User: The target is an HTH iclR-type domain-containing protein from Acinetobacter.

Target sequence: MIKPIRKKLKFVHAFDCFAQIIGLALKTNGRIWSRGVSEHTGVCIRSAQRYLAQLEDYGYLYSDKNTPCGYRPTAKTKQLFEVRG

Starting nanobody, numbered sequentially: EVQLVESGGGLVQPGGSLRLSCAASGFTFRNSIMAWFRQAPGKEREGVSGIMVIAGLPYYADSVKGRFTISSDNAKNTVYLQMNSLRPEDTAVYYCARFNLFNLRSRDPDGPDYWGKGTLVTVSS

In silico complex, binder last:
Amino acid sequence: MIKPIRKKLKFVHAFDCFAQIIGLALKTNGRIWSRGVSEHTGVCIRSAQRYLAQLEDYGYLYSDKNTPCGYRPTAKTKQLFEVRG
Amino acid sequence: EVQLVESGGGLVQPGGSLRLSCAASGFTFRNSIMAWFRQAPGKEREGVSGIMVIAGLPYYADSVKGRFTISSDNAKNTVYLQMNSLRPEDTAVYYCARFNLFNLRSRDPDGPDYWGKGTLVTVSS
Repeated sequence: MIKPIRKKLKFVHAFDCFAQIIGLALKTNGRIWSRGVSEHTGVCIRSAQRYLAQLEDYGYLYSDKNTPCGYRPTAKTKQLFEVRG
Repeated sequence: EVQLVESGGGLVQPGGSLRLSCAASGFTFRNSIMAWFRQAPGKEREGVSGIMVIAGLPYYADSVKGRFTISSDNAKNTVYLQMNSLRPEDTAVYYCARFNLFNLRSRDPDGPDYWGKGTLVTVSS
């Protein structure tokens, strides 16, 4: 088998970023936003903003009314992703 | 025992449509990223689309965005790839693949933990 180069796994990187953002939102006391996501995942701020918007569109995060805009996990996300005894 | 069984491949004319199915068993489906890869003769296997099953979050390669739609039916442990507006360059063996969501590593090039056997899609006049 020819070992694949990292480029061939770009969509896996996107899903890994989604998982990292959801994890960050669940462990953060307070809101998250694009700068913190960019630092955590290593993606640029524009990509972080786009991922946050996508996660909101799918109902996993919701934005607040603050400036700058922050995001929090929805009840759906907490029910689906948190480990509960 | 883990099984990924692809179906729905075949011969279709350019501009046509096909729907691929991948029936999964032997692992916790909701903990998965299910994905479609394809490999044309003489080329490296490439990612086409994926879905984080628990969240319903899809991803598409730029070459298929707008033409292909991935979905899942969690009650049937099945993922689908609806392929519309097919082109000759979409001709390939399409493989279903699984990643464990909780074992993803951003720097790890290992790829999926399970592969199906593939289903051939031929787009030709």

Model: All structures and outcomes here come from computation, not from experimental measurement.

User: What does L101P do to the starting template?

Model: Predicted affinity decreases. Leu101, in the nanobody's CDR3, only grazes target Ala19 and Phe81, and the proline candidate cannot be placed reliably. Proline restricts the backbone and may distort the loop.

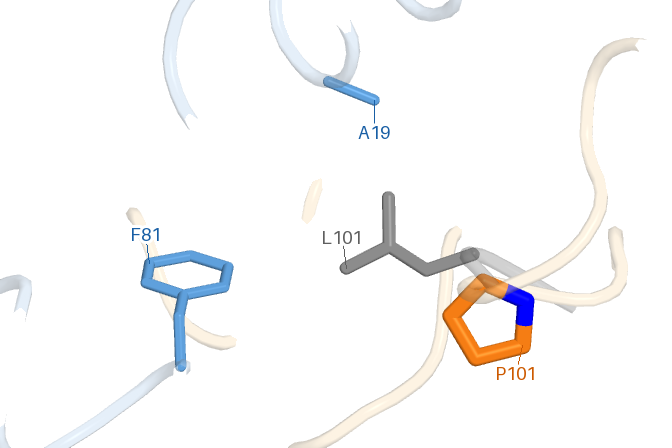
L101P beside target Ala19 and Phe81, with the old side chain gray, the new one orange and target residues blue. Here and below, any dashes link polar atoms that lie close in one sampled model; only those that persist from model to model count as bonds in the text.

User: What about M52D with F99M?

Model: The pair decreases predicted affinity. In the template, Met52 of CDR2 rests against target Phe15 and Phe81, and Phe99 of CDR3 against target Phe11 and Val12. The candidate has no dependable pose. A charge among aromatic rings could be costly, but either mutation may be responsible.

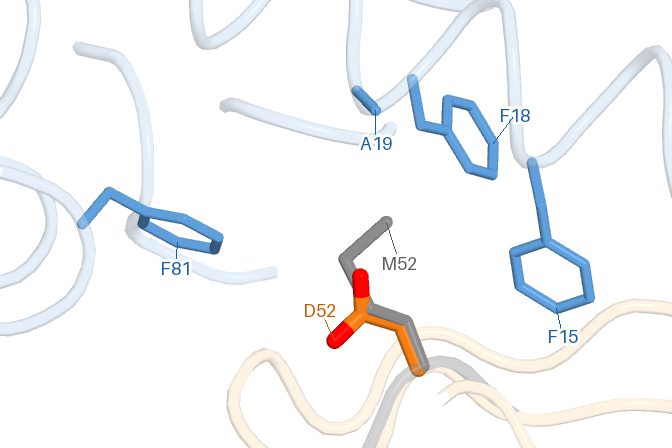
M52D, overlaid on the template's pose, with target Phe15, Phe18, Ala19 and Phe81.

User: And G50L, A55L and Y59T, all in CDR2?

Model: Predicted affinity decreases, and the binding mode becomes uncertain. The nanobody's Gly50 lies close to target Phe11 and Phe15, its Ala55 makes a backbone hydrogen bond to target Tyr60, and its Tyr59 covers target Lys10, Phe11, Ala14 and Phe15. Crowding at 50 or losing the ring at 59 might explain it.

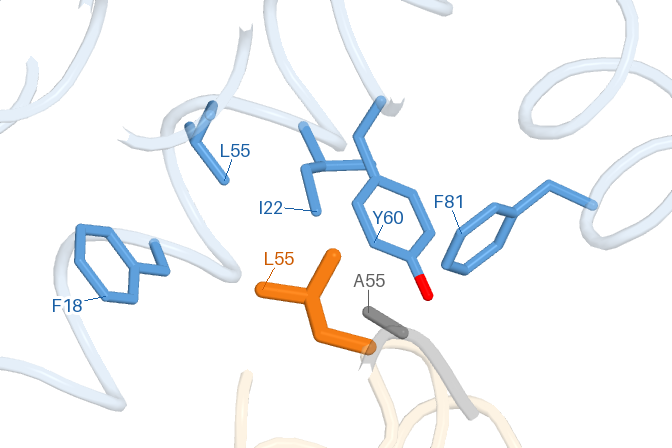
A55L with target Phe18, Ile22, Leu55, Tyr60 and Phe81.

User: How do G50V, G56I and L104H fare?

Model: They decrease predicted affinity and leave no trustworthy pose. The template's Gly56 skims target Tyr58 and Tyr60, while its Leu104 leans on target Asp16. Branched side chains may not fit where the two glycines sit, though no mutation is isolated.

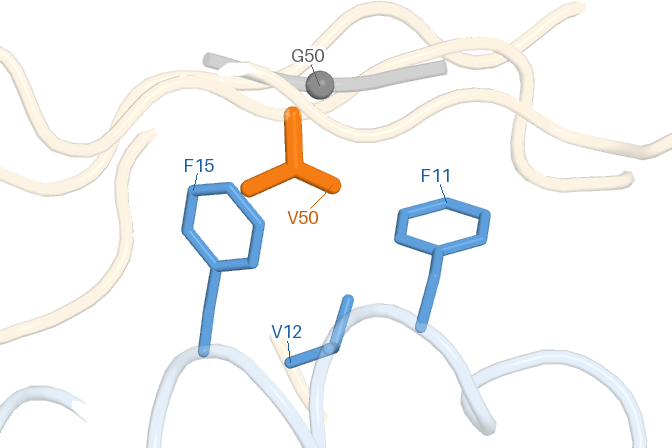
G50V near target Phe11, Val12 and Phe15.

User: What happens with P109Y?

Model: Predicted affinity increases, and this candidate becomes the template. Pro109 in CDR3 hardly reaches target Leu9, whereas Tyr109 settles against target Val12. Framework Phe37 gains target Leu9 and the nanobody's Arg105 gains target Asp16, although its Ile54 loses target Leu80. The larger ring plausibly covers more nonpolar surface.

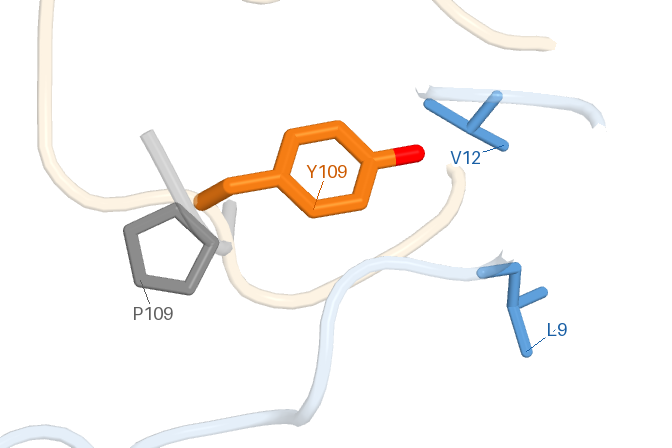
P109Y with target Leu9 and Val12.

User: And M52D on its own?

Model: Predicted affinity decreases sharply. The template's Met52 now nestles against target Phe15 and Ala19, and with aspartate no convincing complex forms. Burying a carboxylate means stripping away its water, a cost these nonpolar neighbors probably cannot repay.

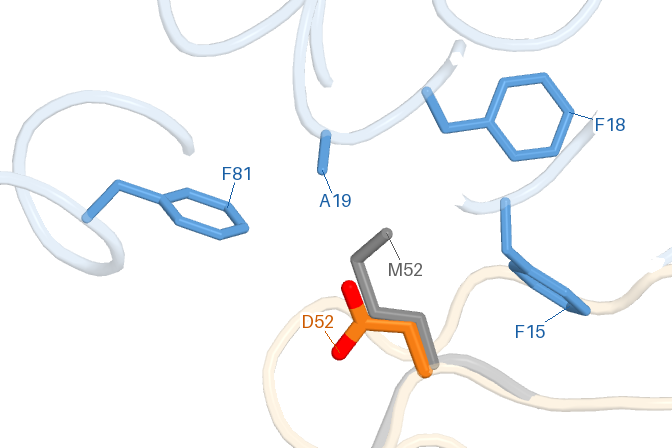
M52D, overlaid on the template's pose, among target Phe15, Phe18, Ala19 and Phe81.

User: What do A35F, G50Y and I54Y do?

Model: They bring a large decrease in predicted affinity, with no reliable placement. The nanobody's Ala35, in CDR1, meets target Phe11, its Gly50 brushes target Phe15, and its Ile54 touches target Phe81. Three added rings may overfill a surface already lined with the target's own.

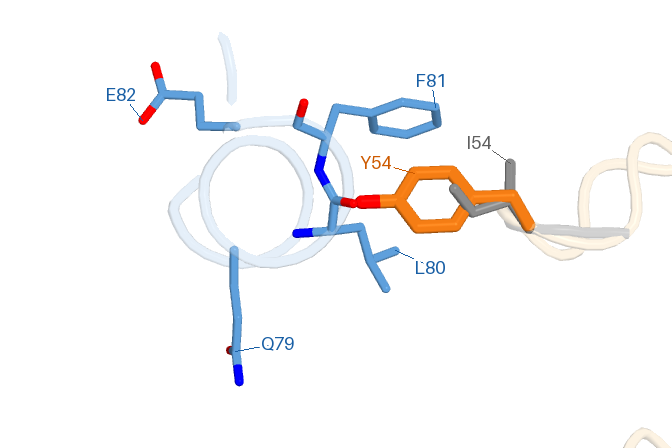
I54Y, overlaid on the template's pose, near target Gln79, Leu80, Phe81 and Glu82.

User: How about D110N?

Model: Predicted affinity is essentially unchanged, so the template stays. Asp110 in CDR3 has only glancing contact with target Lys3, Pro4 and Arg6, and asparagine is similarly loose beside target Pro4 and Ile5. The charge seems to contribute little in this template.

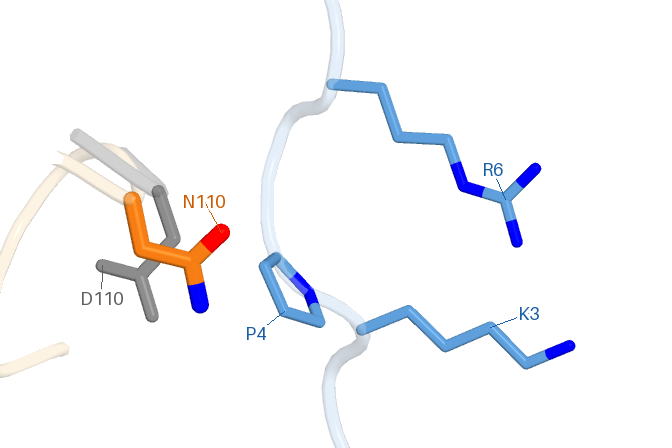
D110N near target Lys3, Pro4 and Arg6.

User: And G50D with R105L?

Model: Predicted affinity decreases greatly, and the pose is unresolved. The template's Arg105, in CDR3, forms a salt bridge with target Asp16 and lies against target Gln20. Leucine cannot supply that charge, and the nanobody's Asp50 would put a carboxylate near target Phe15. Either could hurt.

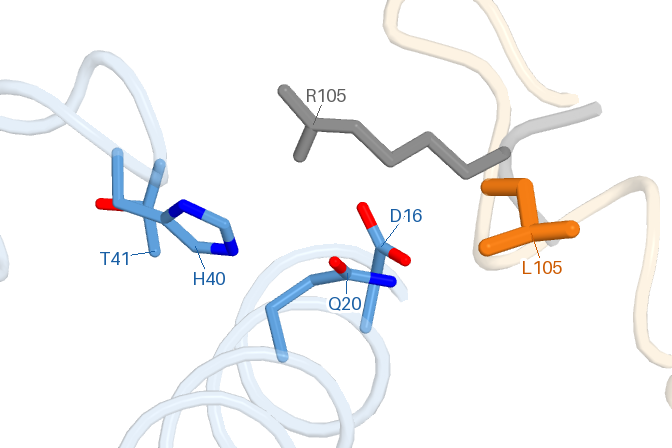
R105L, overlaid on the template's pose, with target Asp16, Gln20, His40 and Thr41.

User: What about I54N, G56E and L57Y?

Model: Together they decrease predicted affinity. The nanobody's Leu57 fits among target Phe18, Leu55, Tyr58 and Tyr60, with its Ile54 against target Phe81 and its Gly56 near target Tyr60. The new contacts are uncertain, but a more polar CDR2 probably suits this hydrophobic patch poorly.

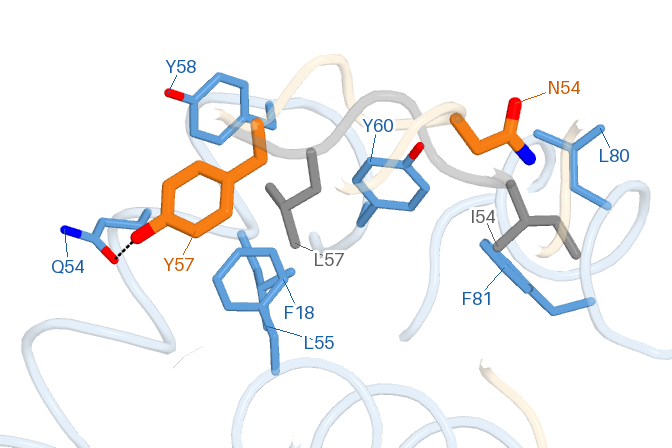
L57Y and I54N with target Phe18, Gln54, Leu55, Tyr58, Tyr60, Leu80 and Phe81.

User: What comes of A55G, P58L and F99L?

Model: Predicted affinity decreases, without a dependable pose. In the template, Ala55 touches target Tyr60 and Phe81, Pro58 touches target Tyr58, and Phe99 touches target Phe11 and Val12. The mutations could loosen CDR2 and shrink the nonpolar contact, but their effects cannot be separated.

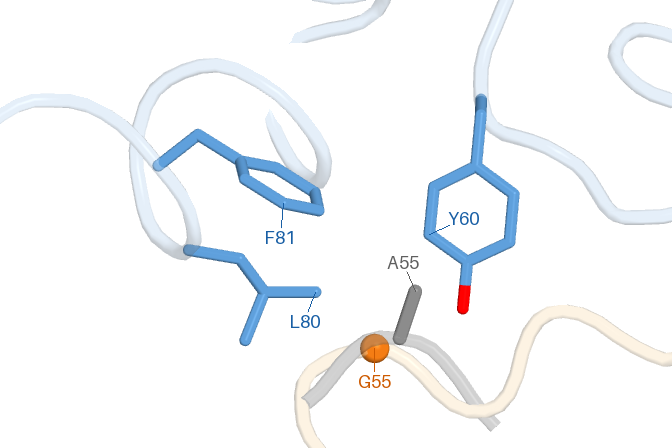
A55G, overlaid on the template's pose, beside target Tyr60, Leu80 and Phe81.

User: And A55S, G56V and R105Y?

Model: The decrease in predicted affinity is large, and no clear binding mode emerges. Serine brings a hydroxyl toward target Tyr60 and Phe81, valine replaces a flexible glycine, and tyrosine cannot make the salt bridge to target Asp16. Any of these might contribute.

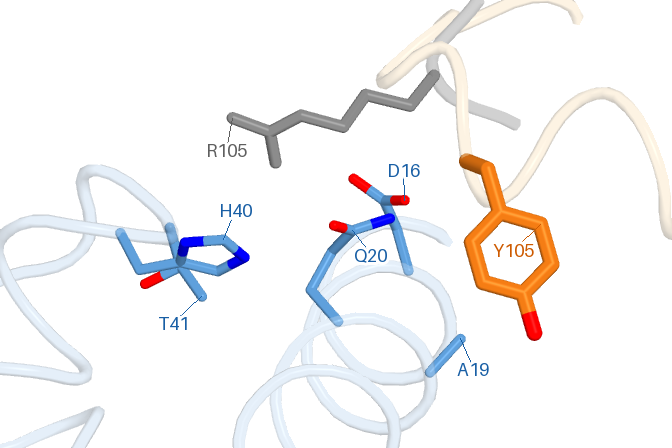
R105Y, overlaid on the template's pose, with target Asp16, Ala19, Gln20, His40 and Thr41.

User: How do A55L, F102Y and G111E fare?

Model: Predicted affinity increases greatly, making this the new template. The nanobody's Leu55 keeps alanine's contacts, including the backbone hydrogen bond, and also reaches target Ile22. In CDR3, Phe102 and Gly111 had no steady partners. Now Tyr102 grazes target Ala19 and Phe81, while Glu111 meets target Pro4 and hydrogen-bonds to the backbone of target Ile5.

The pose shifts, bringing the nanobody's Arg30 into a hydrogen bond with the backbone of target Leu80 and parting its Pro58 from target Tyr58. No single mutation can take the credit, but A55L was also in an earlier candidate that lost ground, so context evidently matters.

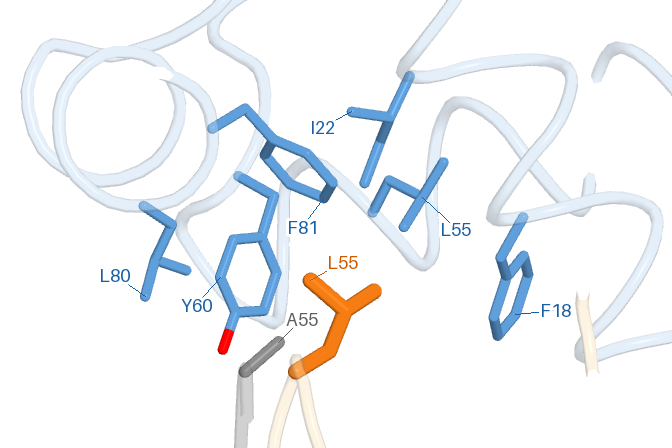
A55L among target Phe18, Ile22, Leu55, Tyr60, Leu80 and Phe81.

User: What does I33F do?

Model: It decreases predicted affinity sharply. Like isoleucine, Phe33 in CDR1 touches target Phe11, Val12 and Phe15. The nanobody's Arg45 gains target Ile5, but its Met52 loses target Phe18 and its Leu101 loses target Ala19. The bulkier ring may wedge the surfaces apart.

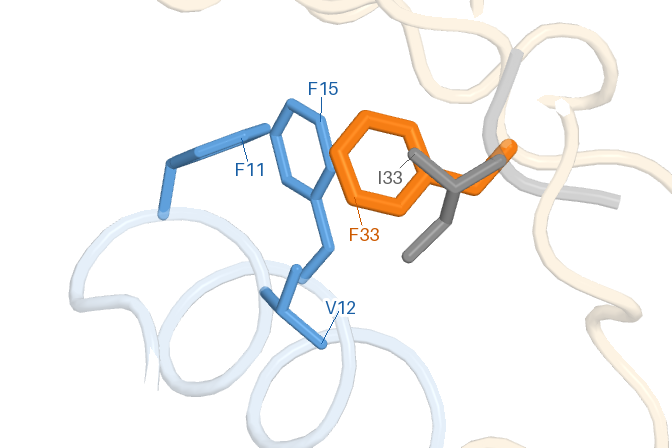
I33F against target Phe11, Val12 and Phe15.

User: And L55W in the nanobody?

Model: Predicted affinity decreases steeply. Trp55 retains target Ile22, Phe81 and the backbone hydrogen bond, but trades side-chain contact with target Tyr60 for target Ala19. The pose moves, restoring some earlier contacts while the nanobody's Arg30, Met52 and Ile54 lose target Leu80, Phe18 and Phe81, respectively. Tryptophan seems too large for this site.

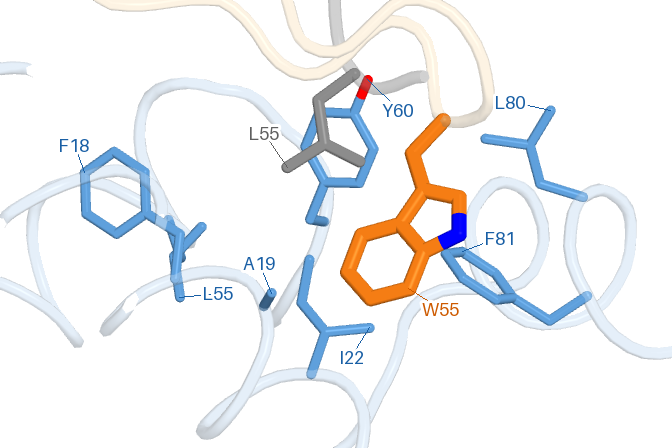
L55W with target Phe18, Ala19, Ile22, Leu55, Tyr60, Leu80 and Phe81.

User: What about I54L with L57V?

Model: Predicted affinity holds about level, and the template stays. The nanobody's Leu54 keeps target Phe81 and adds Leu80, while its Val57 keeps target Phe18 and Tyr58 but swaps Tyr60 for Phe15. Its Leu55 loses target Phe81. These similar aliphatic side chains appear simply to redistribute the contact.

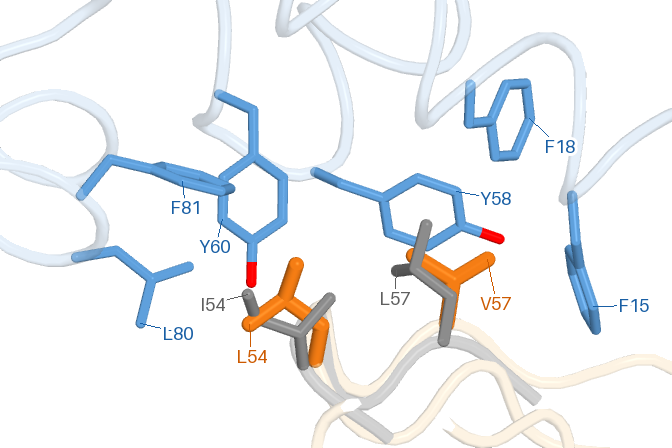
L57V and I54L with target Phe15, Phe18, Tyr58, Tyr60, Leu80 and Phe81.

User: How does L101W do?

Model: Predicted affinity decreases. Tryptophan keeps leucine's contact with target Ala19 and adds target Phe81. The nanobody's Phe37, Pro58 and Arg107 also gain contacts, while its Met52 loses target Phe18. That loss may matter, but the contacts do not clearly explain the result.

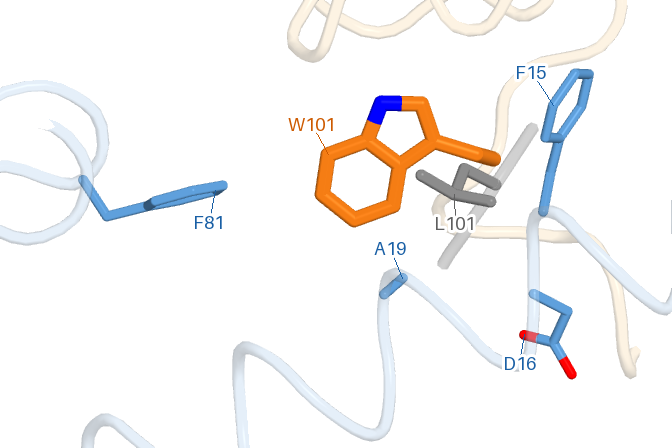
L101W with target Phe15, Asp16, Ala19 and Phe81.

User: And G50L alone?

Model: It causes a large decrease in predicted affinity, leaving no credible pose. The template's Gly50 only just meets target Phe11 and Phe15, yet that apparently leaves no room for a side chain. This fits the decreases in every candidate with leucine, valine, tyrosine or aspartate there.

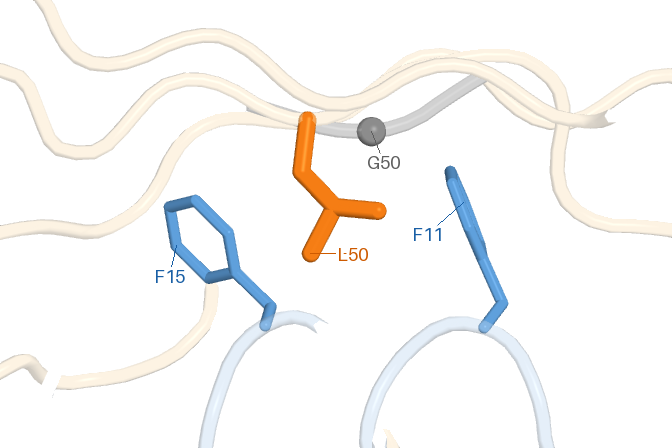
G50L beside target Phe11 and Phe15.

User: What happens with I51F and R107M?

Model: Predicted affinity increases, and both are carried forward. Position 51 in CDR2 only brushes target Phe15 with either side chain, and position 107 in CDR3 has no steady partner before or after. These contacts do not explain the gain, which might come from altered loop shape.

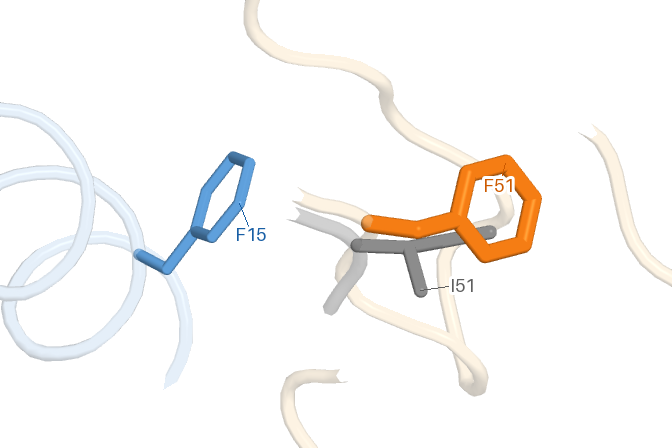
I51F near target Phe15.

User: Which design is best overall?

Model: That last candidate, which carries I51F, A55L, F102Y, R107M, P109Y and G111E. Its predicted affinity is far above the start's, and its interface is modelled with confidence.

Final sequence: EVQLVESGGGLVQPGGSLRLSCAASGFTFRNSIMAWFRQAPGKEREGVSGFMVILGLPYYADSVKGRFTISSDNAKNTVYLQMNSLRPEDTAVYYCARFNLYNLRSMDYDEPDYWGKGTLVTVSS

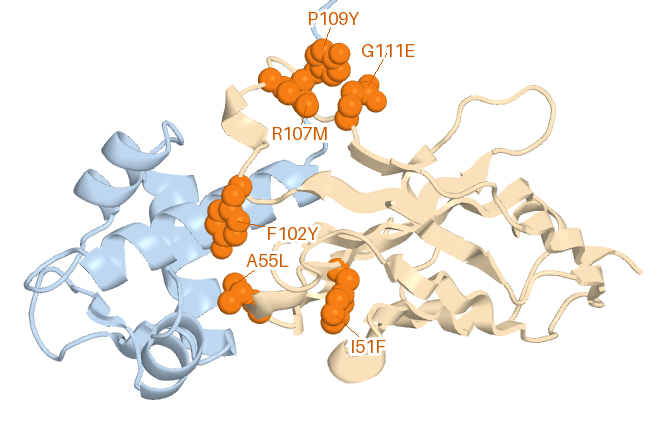
The whole final complex, with the target pale blue, the nanobody pale orange and side chains that differ from the start as orange spheres.

User: What does this target want from a binder?

Model: The predictions favor a closely fitted hydrophobic surface over its aromatic-rich helices. The nanobody's Ile33, Ala35, Tyr59 and Phe99 cover target Phe11, Val12 and Phe15, with Gly50 leaving room. Nonpolar Met52 meets target Phe15, Phe18 and Ala19, and Leu101 also touches that alanine. Medium aliphatic side chains at nanobody positions 54, 55 and 57 suit target Phe18, Ile22, Tyr58, Tyr60, Leu80 and Phe81.

Around this core, the favored design hydrogen-bonds to the target through Arg30 (to the Leu80 backbone), its own backbone at 55 (to Tyr60) and Arg105 (to Gln20). Its Tyr109, preferred over proline, now lies against target Arg6. Its Asp110 forms a salt bridge with target Lys8, though that charge was dispensable in an earlier template.

The predictions disfavor aspartate at nanobody position 52, phenylalanine at 33, tryptophan at 55 or 101, and proline at 101. Replacing Gly50 also looks unwise, as does replacing Arg105, although the latter is only tested alongside other mutations.